The target is serine acetyltransferase, a bacterial enzyme that makes O-acetylserine on the route to cysteine; the chain modelled here may be one domain of it. The binder is a single small protein of 94 residues. Structures and outcomes alike are computed, not measured, so every effect below is a plausible prediction that still awaits an experiment.

Target sequence: MESLYIPTSTIGPGLFIQHGFSTIIAAKSIGENCWINQQVTIGYSRDECPTIGNNVVITAGAKVLGNISIGDNTVIGANAVVVKNVPPNCTVVGVPAYIIKRDGKKTKEEL

Starting design: DEERVLKIIKRVLKKVLSSKELSSIRVRVERQKNYVLLKIKDGGYSSYFVFNPKSLAGGYKNIKSSIVRFLKYRYKDDPEKLERKKRKLKRILQ

Here is the predicted structure of the unmutated complex.
């Protein structure tokens, strides 16, 4: 299916893709138990692509680009644009993305 | 091997879903260069389980979480049914 393209060669077990249309998953690696929706772009910026941790959720329309790391147990909100490293145990939203939850607590932190 | 993982997922789905629910889905295998996709088609919706054939031993530990994610999506508008299916899944995988 040309609508779902996964050039990533190192993918941990349990990757679950819901719908998956118009989705490109180009990462250095993806950890365990990740969940990715449709219209997601994980891809390159300046010849580098992301490293995705374990138990990461990337929701519909999100863009995750460049030489960045996405920490374990992180949720990337719908249509978020993530171009900076995200610490573990966070929820990020927005364009550009910022943290609205960290370690189970509501917050508002810039990346 | 992917055939064993596919059999396990199909067996669990047969035990968790009713005959009517099971007949409404299609399960197919799609091979890619570096991984195998198990596609579940449910009306106009698709879900994919991604397996690395070179590391199949790890695949089994994540089957439960993948099935839970499928159930959460399929029954998101019926939380009582979702909870019943999750309880069934827990008993099957003990």
């Amino acid at each position: 299916m040309e609508s779902l393209y996964i050039p990533t060669s190192t993918i941990g077990p349990g990757l679950f893709i819901q719908h998956g249309f118009s989705t490109i998953i180009a990462a250095k690696s993806i950890g365990e138990n990740c969940w990715i929706n449709q219209q997601v772009t994980i891809g390159y910026s300046r010849d580098e692509c992301p490293t995705i941790g374990n138990n990461v959720v990337i929701t519909a329309g999100a863009k995750v680009l460049g030489n960045i790391s996405i920490g374990d147990n992180t949720v990337i909100g719908a249509n978020a644009v993530v171009v900076k490293n995200v610490p573990p145990n966070c929820t990020v939203v927005g364009v550009p993305a910022y943290i609205i939850k960290r370690d189970g607590k509501k917050t508002k932190e810039e990346l | 091997d992917e055939e064993r993982v596919l059999k396990i997922i199909k067996r669990v789905l047969k035990k968790v879903l009713s005959s009517k629910e099971l007949s409404s889905i299609r399960v197919r295998v799609e091979r890619q260069k570096n991984y195998v996709l198990l596609k579940i088609k449910d009306g106009g919706y698709s879900s994919y389980f991604v397996f690395n054939p070179k590391s199949l031993a790890g695949g089994y530990k994540n089957i439960k979480s993948s099935i839970v994610r499928f159930l959460k999506y399929r029954y998101k508008d019926d939380p009582e049914k979702l909870e019943r299916k999750k309880r069934k899944l827990k008993r099957i995988l003990q």

The starting design sits against the first part of the target chain, from Glu2 to His19, and against a nearby loop, Glu32 to Trp35. Two elements of the binder do most of the work. The first is strand 3, whose backbone hydrogen-bonds with the backbone of target Leu15, Ile17 and His19 through Val50, Tyr48 and Ser46. Its side chains spread over the same stretch: Tyr48 lies on target Leu4 and Ile17, Val50 on Ile11, Leu15 and Ile17, and Ser47 and Phe49 on Phe16. Ser47 also hydrogen-bonds to Gln18.

The second element is helix 4. Here Arg69 rests on target Phe16, Asn33 and Trp35 while its side chain hydrogen-bonds to the backbone of Asn33 and Cys34. Asn62 and Ser65 hydrogen-bond to Asn33, Phe70 touches Phe16, and Tyr73 reaches Gln18 and His19. A loop adds Asn34 against Ser9, and Tyr35 against Ile6 and Ile11.

Each design below alters the running best, which is replaced only when a new design does better.

## Design 1: Val50Ala/Gly58Ala/Lys61Glu

With Val50Ala, Gly58Ala and Lys61Glu made together, predicted affinity is lower, and the starting design remains the running best. Val50, in strand 3, covers target Ile11, Leu15 and Ile17; Ala50 makes only slight contact there, and its backbone hydrogen bond with Leu15 disappears. Gly58, in helix 3, and Lys61, in helix 4, lose their faint contacts with Pro13 and Glu32. Alanine's smaller nonpolar surface probably contributes, but the three changes are not separated.

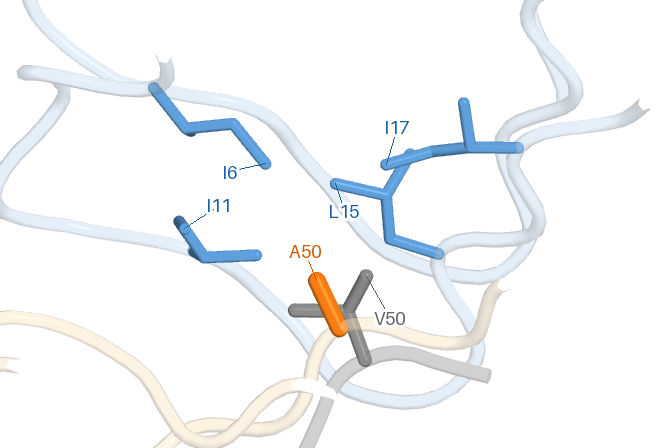
Val50Ala beside target Ile6, Ile11, Leu15 and Ile17, with the old side chain in gray, the new one in orange and the target's residues in blue. In every panel, a dashed line is a polar contact in that particular model; the text goes by what most predictions agree on, which may be fewer bonds.

## Design 2: Phe49Tyr/Lys61Ser/Arg69Tyr

The combination of Phe49Tyr, Lys61Ser and Arg69Tyr is inferior by the score to the running best, which stays in place. In strand 3, Tyr49 keeps the contact with target Phe16. In helix 4, Ser61 no longer reaches Glu32, and Tyr69 keeps a hydrogen bond to the backbone of Asn33 but loses the one to Cys34, along with the contact with Trp35. Tyrosine lacks arginine's positive charge and long, flexible chain, which may explain part of the drop; the design does not show which change matters most.

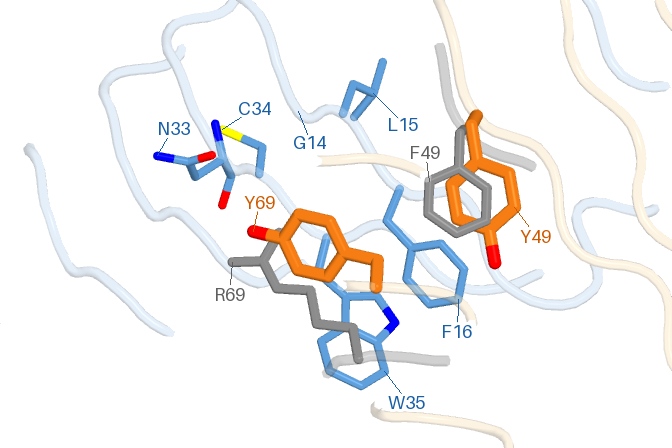
Arg69Tyr and Phe49Tyr near target Gly14, Leu15, Phe16, Asn33, Cys34 and Trp35.

## Design 3: Lys85Arg

Lys85Arg, a single change in helix 5, underperforms the running best in silico. Neither the old lysine nor the new arginine has a steady contact with the target, and both are positively charged. The contacts therefore offer no explanation, and the running best is unchanged.

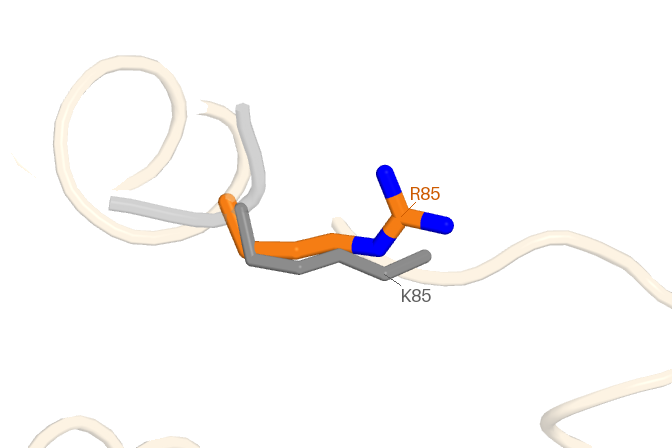
Lys85Arg in helix 5, where no target residue is close enough to be drawn.

## Design 4: Leu37Phe/Tyr73Asn

When Leu37Phe and Tyr73Asn are introduced together, predicted binding is weaker, so the running best carries on. Leu37, in strand 2, only grazes target Ile6, whereas Phe37 lies against both Leu4 and Ile6. In helix 4, Tyr73 contacts Gln18 and His19 and hydrogen-bonds to His19; Asn73 keeps to Gln18 alone, with a hydrogen bond. The loss of tyrosine's broad aromatic surface may outweigh the extra contact at position 37, though neither change is tested alone.

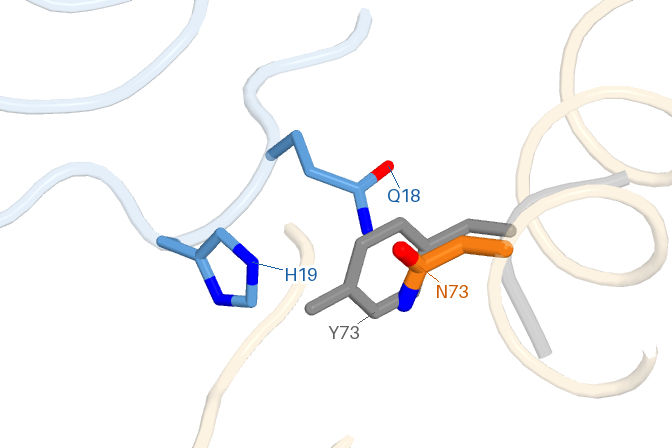
Tyr73Asn facing target Gln18 and His19.

## Design 5: Phe49Leu

Phe49Leu scores level with the running best, which is kept. This strand 3 side chain lies on target Phe16 before and after the change, while the neighbouring Ser47 loses its hydrogen bond to Gln18. Leucine is not aromatic but is still nonpolar, which may be enough to hold the contact with Phe16.

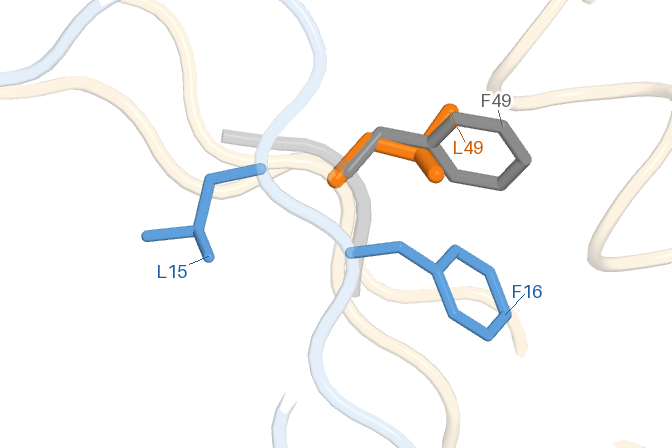
Phe49Leu against target Leu15 and Phe16.

## Design 6: Ser46Pro/Arg69Gln/Glu80Lys

Ser46Pro, Arg69Gln and Glu80Lys together leave predicted affinity about where it was, and the running best is not replaced. In strand 3, Pro46 keeps the backbone hydrogen bond with target His19 but loses the one to Gln18. In helix 4, Gln69 still hydrogen-bonds to the backbone of Asn33 and Cys34, adds Gly14, and gives up Trp35. Residue 80, in helix 5, has no steady target contact in either form. Gains and losses may roughly cancel, and none of the three changes can be judged separately.

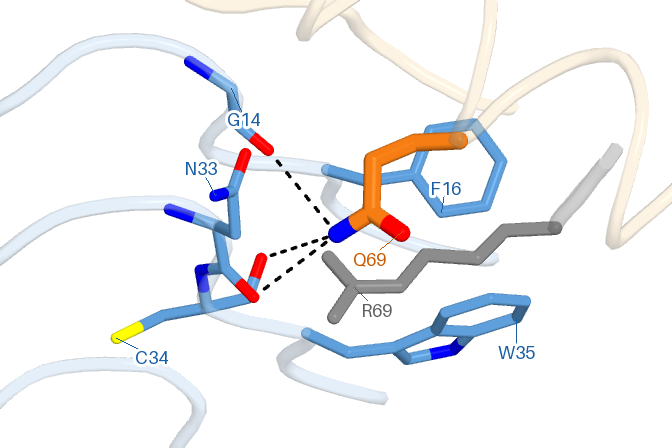
Arg69Gln near target Gly14, Phe16, Asn33, Cys34 and Trp35.

## Design 7: Val50Ile

With Val50Ile alone, the design scores below the running best, which stays as it was. Valine at this point in strand 3 covers target Ile11, Leu15 and Ile17. For Ile50 the model does not settle on a trustworthy placement, so its new contacts cannot be read. Isoleucine is just as nonpolar but larger, and the space here may not admit the extra bulk.

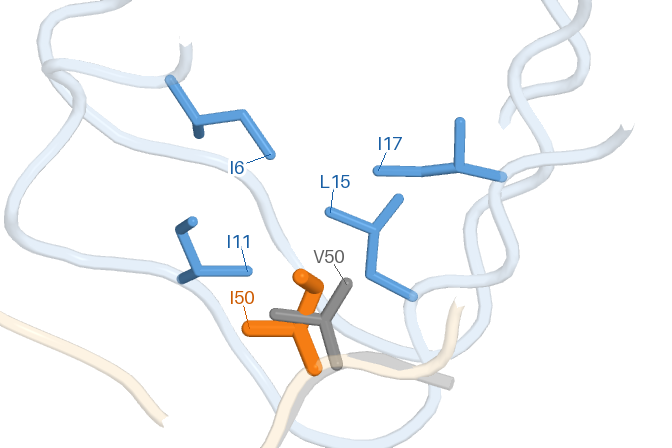
Val50Ile beside target Ile6, Ile11, Leu15 and Ile17.

## Design 8: Arg69Lys/Phe70Pro

Arg69Lys paired with Phe70Pro gives lower predicted affinity, and the running best holds. Both residues lie in helix 4. Lys69 still touches target Phe16 but loses Asn33, Trp35 and the hydrogen bonds to the backbone of Asn33 and Cys34. Pro70 retains contact with Phe16. Proline generally disrupts a helix, so it may disturb this one, but the share owed to each change is unknown.

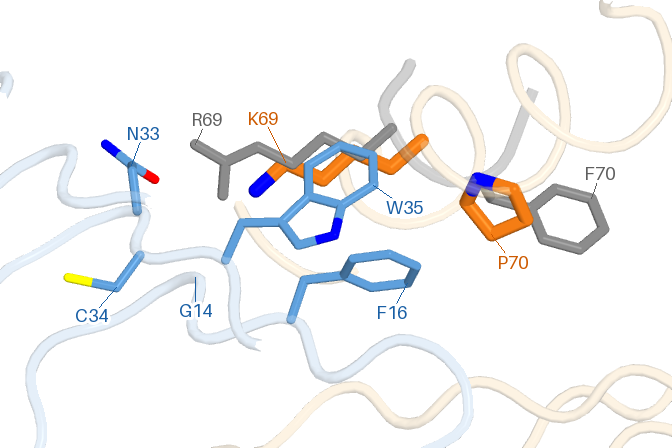
Arg69Lys and Phe70Pro near target Gly14, Phe16, Asn33, Cys34 and Trp35.

## Design 9: Asn62Thr/Phe70Tyr

Asn62Thr and Phe70Tyr, again both in helix 4, yield a design roughly equal to the running best by the score, and it is not carried forward. Asn62 contacts target Pro13 and Gly14 and hydrogen-bonds to Asn33; Thr62 stays on Gly14 and hydrogen-bonds to its backbone instead. Tyr70 remains against Phe16. Threonine is also small and polar, which may be why the exchange costs little, at least in this pairing.

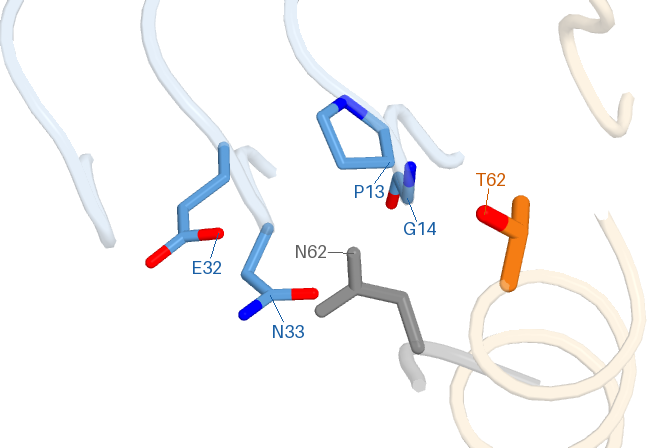
Asn62Thr near target Pro13, Gly14, Glu32 and Asn33.

## Design 10: Asn52Tyr

Asn52Tyr on its own brings weaker predicted binding, leaving the running best in place. Asn52 sits in the loop after strand 3 and makes only light contact with target Ile11. With Tyr52 the model gives no reliable placement, so the lost or gained contacts are unknown. Tyrosine is much larger than asparagine, and its bulk may be hard to accommodate in this loop.

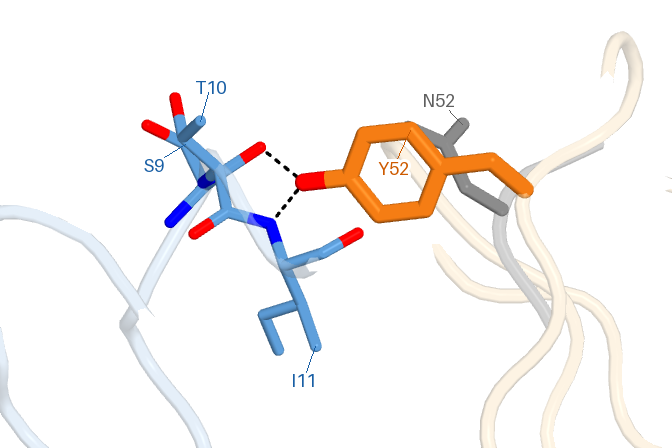
Asn52Tyr near target Ser9, Thr10 and Ile11.

## Design 11: Tyr48Pro/Asn62Lys/Phe70Tyr

Tyr48Pro, Asn62Lys and Phe70Tyr, taken together, underperform the running best by a wide margin in silico, and the running best is retained. Tyr48, in the middle of strand 3, covers target Leu4 and Ile17 and shares a backbone hydrogen bond with Ile17. Asn62 and Phe70 contribute from helix 4. The model no longer places the binder dependably, so no new contacts can be trusted. Proline lacks the backbone hydrogen that strand pairing uses, a likely part of the problem, though the changes are not isolated.

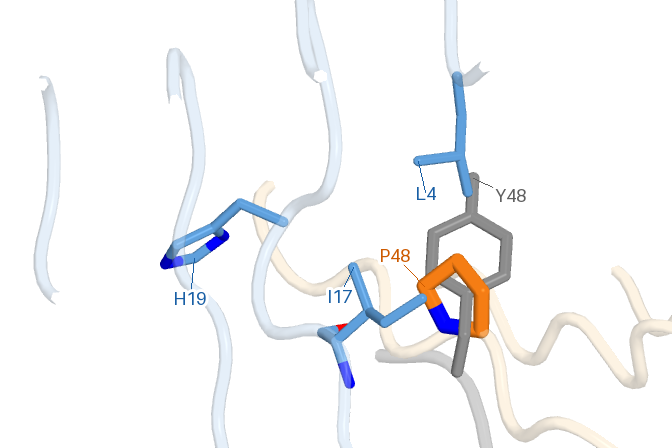
Tyr48Pro facing target Leu4, Ile17 and His19.

## Design 12: Asn52Ile/Gly59Leu/Tyr73Leu

The triple change Asn52Ile, Gly59Leu and Tyr73Leu is inferior by the score, and the running best continues unchanged. Ile52, in the loop, makes fuller contact with target Ile11 than asparagine did. Residue 59, in another loop, has no steady contact before or after. In helix 4, Leu73 turns to Phe16 and Trp35 and abandons Gln18 and His19. Leucine cannot hydrogen-bond through its side chain as Tyr73 does to His19, which may account for some of the loss.

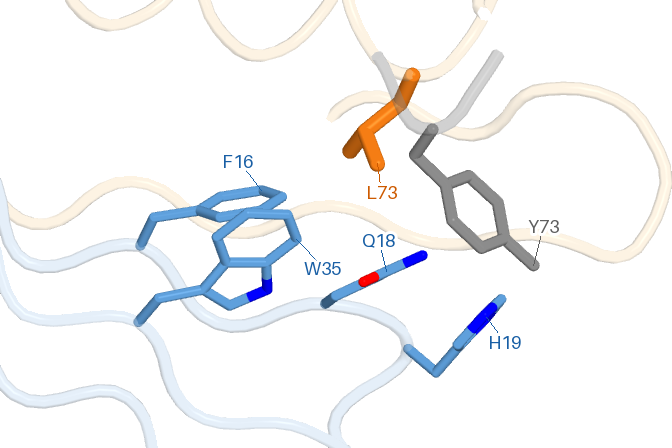
Tyr73Leu near target Phe16, Gln18, His19 and Trp35.

## Design 13: Leu37Glu/Tyr45His/Tyr48Thr

Leu37Glu, Tyr45His and Tyr48Thr combined make predicted affinity far lower, so the running best stands. Leu37 grazes target Ile6 from strand 2; in strand 3, Tyr45 rests on His19 and Tyr48 on Leu4 and Ile17. None of the replacements has a dependable modelled position. Exchanging nonpolar and aromatic surface for a charged group and smaller, more polar ones probably suits the target's Leu4, Ile6 and Ile17 poorly, but the damage cannot be assigned to one change.

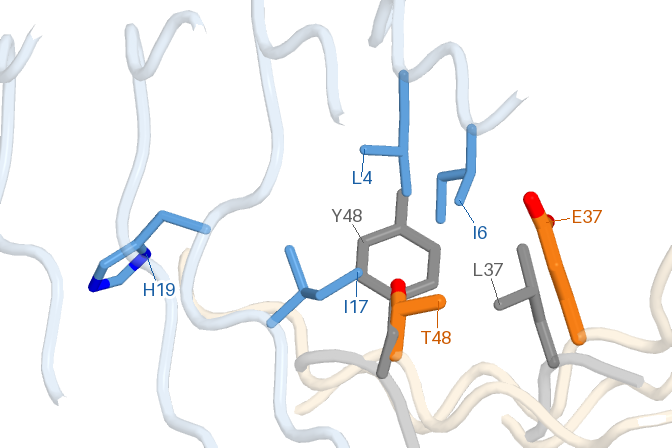
Tyr48Thr and Leu37Glu near target Leu4, Ile6, Ile17 and His19.

## Design 14: Ser47Lys

Ser47Lys, made alone, scores far below the running best, which is kept. Ser47 is a small strand 3 residue that touches target Phe16 and hydrogen-bonds to Gln18. Once it becomes lysine, the model offers no trustworthy arrangement of the interface. A long, charged side chain probably does not fit where a small polar one lies so close to the target.

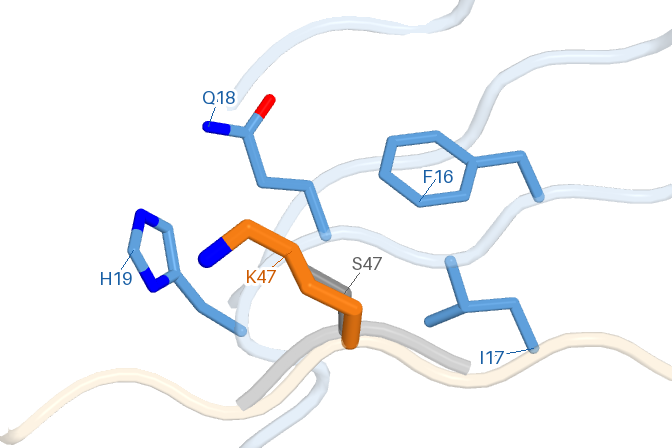
Ser47Lys near target Phe16, Ile17, Gln18 and His19.

## Design 15: Asn34His/Asn52Ser/Ser66Asn

Asn34His, Asn52Ser and Ser66Asn together outperform the running best in silico, and all three are carried forward in a new running best. In the loops, His34 keeps the contact with target Ser9, and Ser52 remains only lightly against Ile11. The clearest difference is in helix 4, where Ser66 merely grazes Gly14 and Phe16 but Asn66 makes fuller contact with both. Asparagine's larger side chain may help there, although no design separates it from the other two changes.

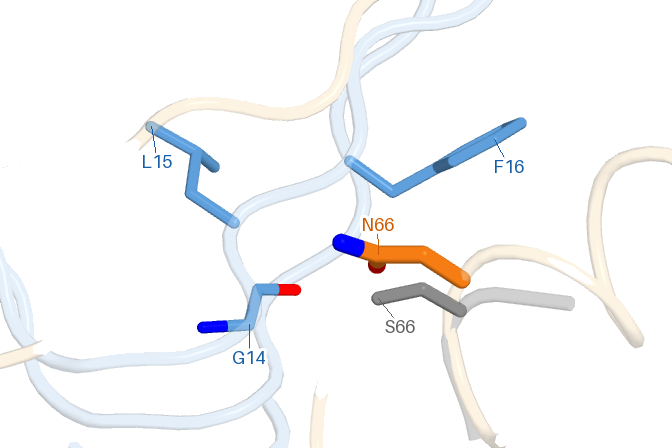
Ser66Asn against target Gly14, Leu15 and Phe16.

## Design 16: Tyr45Gly

Tyr45Gly, added to that design, gives higher predicted affinity and becomes the running best. The contacts do not explain it. At the start of strand 3, Tyr45 lies on target His19, and Gly45 scarcely meets it. Elsewhere the Tyr35 hydrogen bond to the backbone of Ile6, a salt bridge between Lys39 and Glu2, and the contact of Val50 with Ile11 are also missing. The change is isolated, so the gain belongs to it, but its cause remains open.

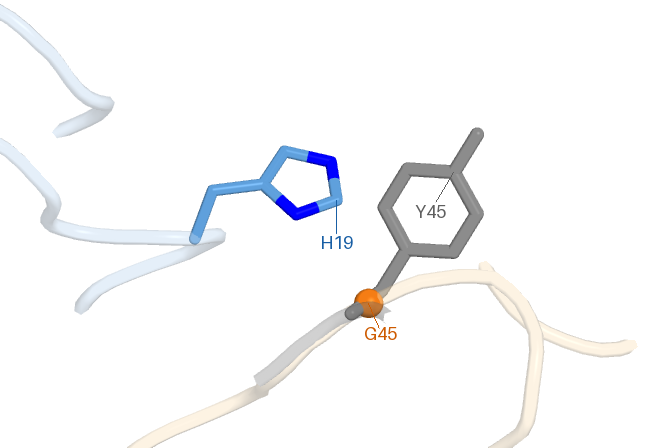
Tyr45Gly beside target His19.

## Design 17: Ser19Lys/Glu30Arg

Ser19Lys and Glu30Arg, introduced as a pair, bring stronger predicted binding, and both enter the running best. Position 19 is in helix 2 and position 30 in strand 1; neither has a steady target contact before or after. Tyr35 regains its hydrogen bond to the backbone of target Ile6, Val50 returns to Ile11, and Leu37 now lies on Leu4. The pair makes the binder more positively charged, but nothing in the contacts shows how that would help, or which change matters.

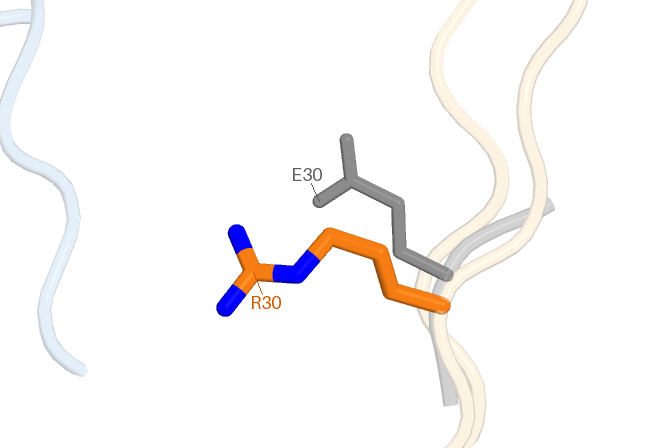
Glu30Arg in strand 1, where no target residue is close enough to be drawn.

## Design 18: Asn62Gln/Arg69Gln

Asn62Gln with Arg69Gln, both in helix 4, makes the design far inferior by the score, and the running best is unchanged. Gln62 keeps target Pro13 but loses Gly14. Gln69 still hydrogen-bonds to the backbone of Asn33 and Cys34, and adds Gly14, yet it loses the contact with Trp35 and the hydrogen bond to the Asn33 side chain. Tyr73 moves onto Phe16 and Trp35. Losing arginine's charge and length may weaken the hold on this loop; the pair alone cannot say how much Gln62 contributes.

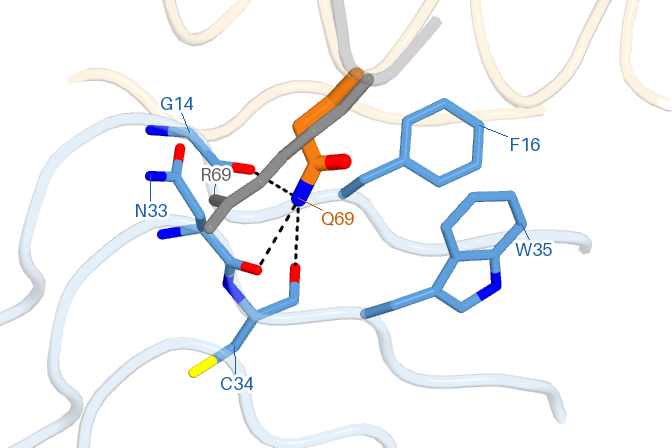
Arg69Gln near target Gly14, Phe16, Asn33, Cys34 and Trp35, with the old binder laid onto the new pose.

## Design 19: Arg69Gln

Arg69Gln by itself also leaves predicted affinity far lower, and the running best stays. The contacts shift much as they do with Asn62Gln present: Trp35 and the Asn33 side chain are lost, the backbone hydrogen bonds to Asn33 and Cys34 persist, and Tyr73 again moves to Phe16 and Trp35. The change is therefore costly alone in this background. On the starting design, accompanied by Ser46Pro and Glu80Lys, it made little difference, and the contacts do not explain that contrast.

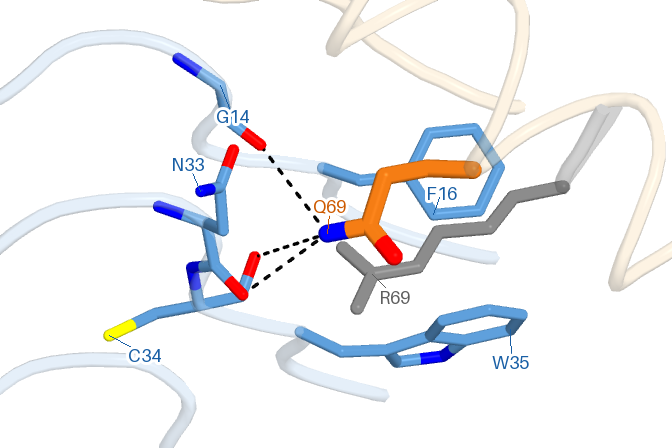
Arg69Gln, made alone, near target Gly14, Phe16, Asn33, Cys34 and Trp35.

## The final design

The overall best is the design completed by Ser19Lys/Glu30Arg. It also carries Asn34His, Tyr45Gly, Asn52Ser and Ser66Asn, and scores far above the starting design.

Final design: DEERVLKIIKRVLKKVLSKKELSSIRVRVRRQKHYVLLKIKDGGGSSYFVFSPKSLAGGYKNIKSNIVRFLKYRYKDDPEKLERKKRKLKRILQ

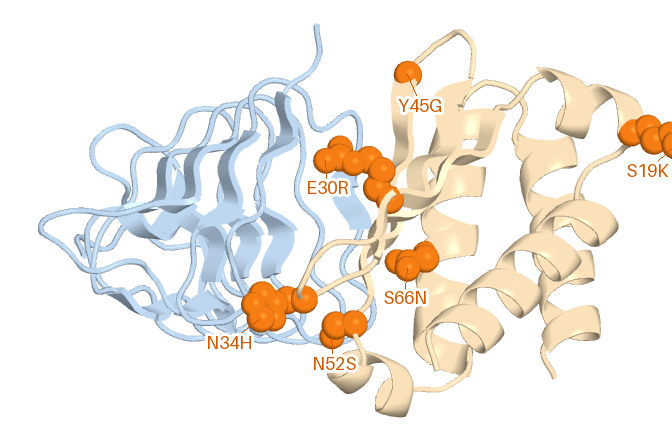
The whole final complex, with the target in pale blue, the binder in pale orange and the side chains that differ from the start as orange spheres.

## What this target wants from a binder

The predictions favor a binder strand that pairs with target residues Leu15 to His19 through its backbone, with side chains matched closely to their places. Position 50 favors valine: isoleucine alone does worse, and alanine does worse in company. Position 47 favors a small polar residue such as serine, and a lysine there is strongly disfavored. Position 48 appears to want tyrosine over target Leu4 and Ile17, since designs with proline or threonine there fall far behind, though always alongside other changes. Position 49 needs a nonpolar side chain against Phe16, and leucine serves about as well as phenylalanine. At position 45, glycine is preferred to tyrosine despite making less contact, a reminder that more contact does not always mean a better score.

From helix 4, the target's Asn33 to Trp35 loop favors a long, positively charged arginine at position 69. Glutamine is very costly there in the improved background, though not in the earlier combination, and tyrosine and lysine appear only in weaker combinations. Tyrosine at 73, over Gln18 and His19, also looks worth keeping, with the same caution about combined changes. Asparagine at 66 is a promising partner for Gly14 and Phe16, but its benefit is not isolated. At position 62, asparagine works and threonine seems tolerable.

In the loop at position 52, the predictions favor a small polar residue and advise against tyrosine. Changes far from the target can matter too: Lys85Arg lowers the score and Ser19Lys/Glu30Arg raises it, without contacts that explain either. Such positions are best tested one at a time.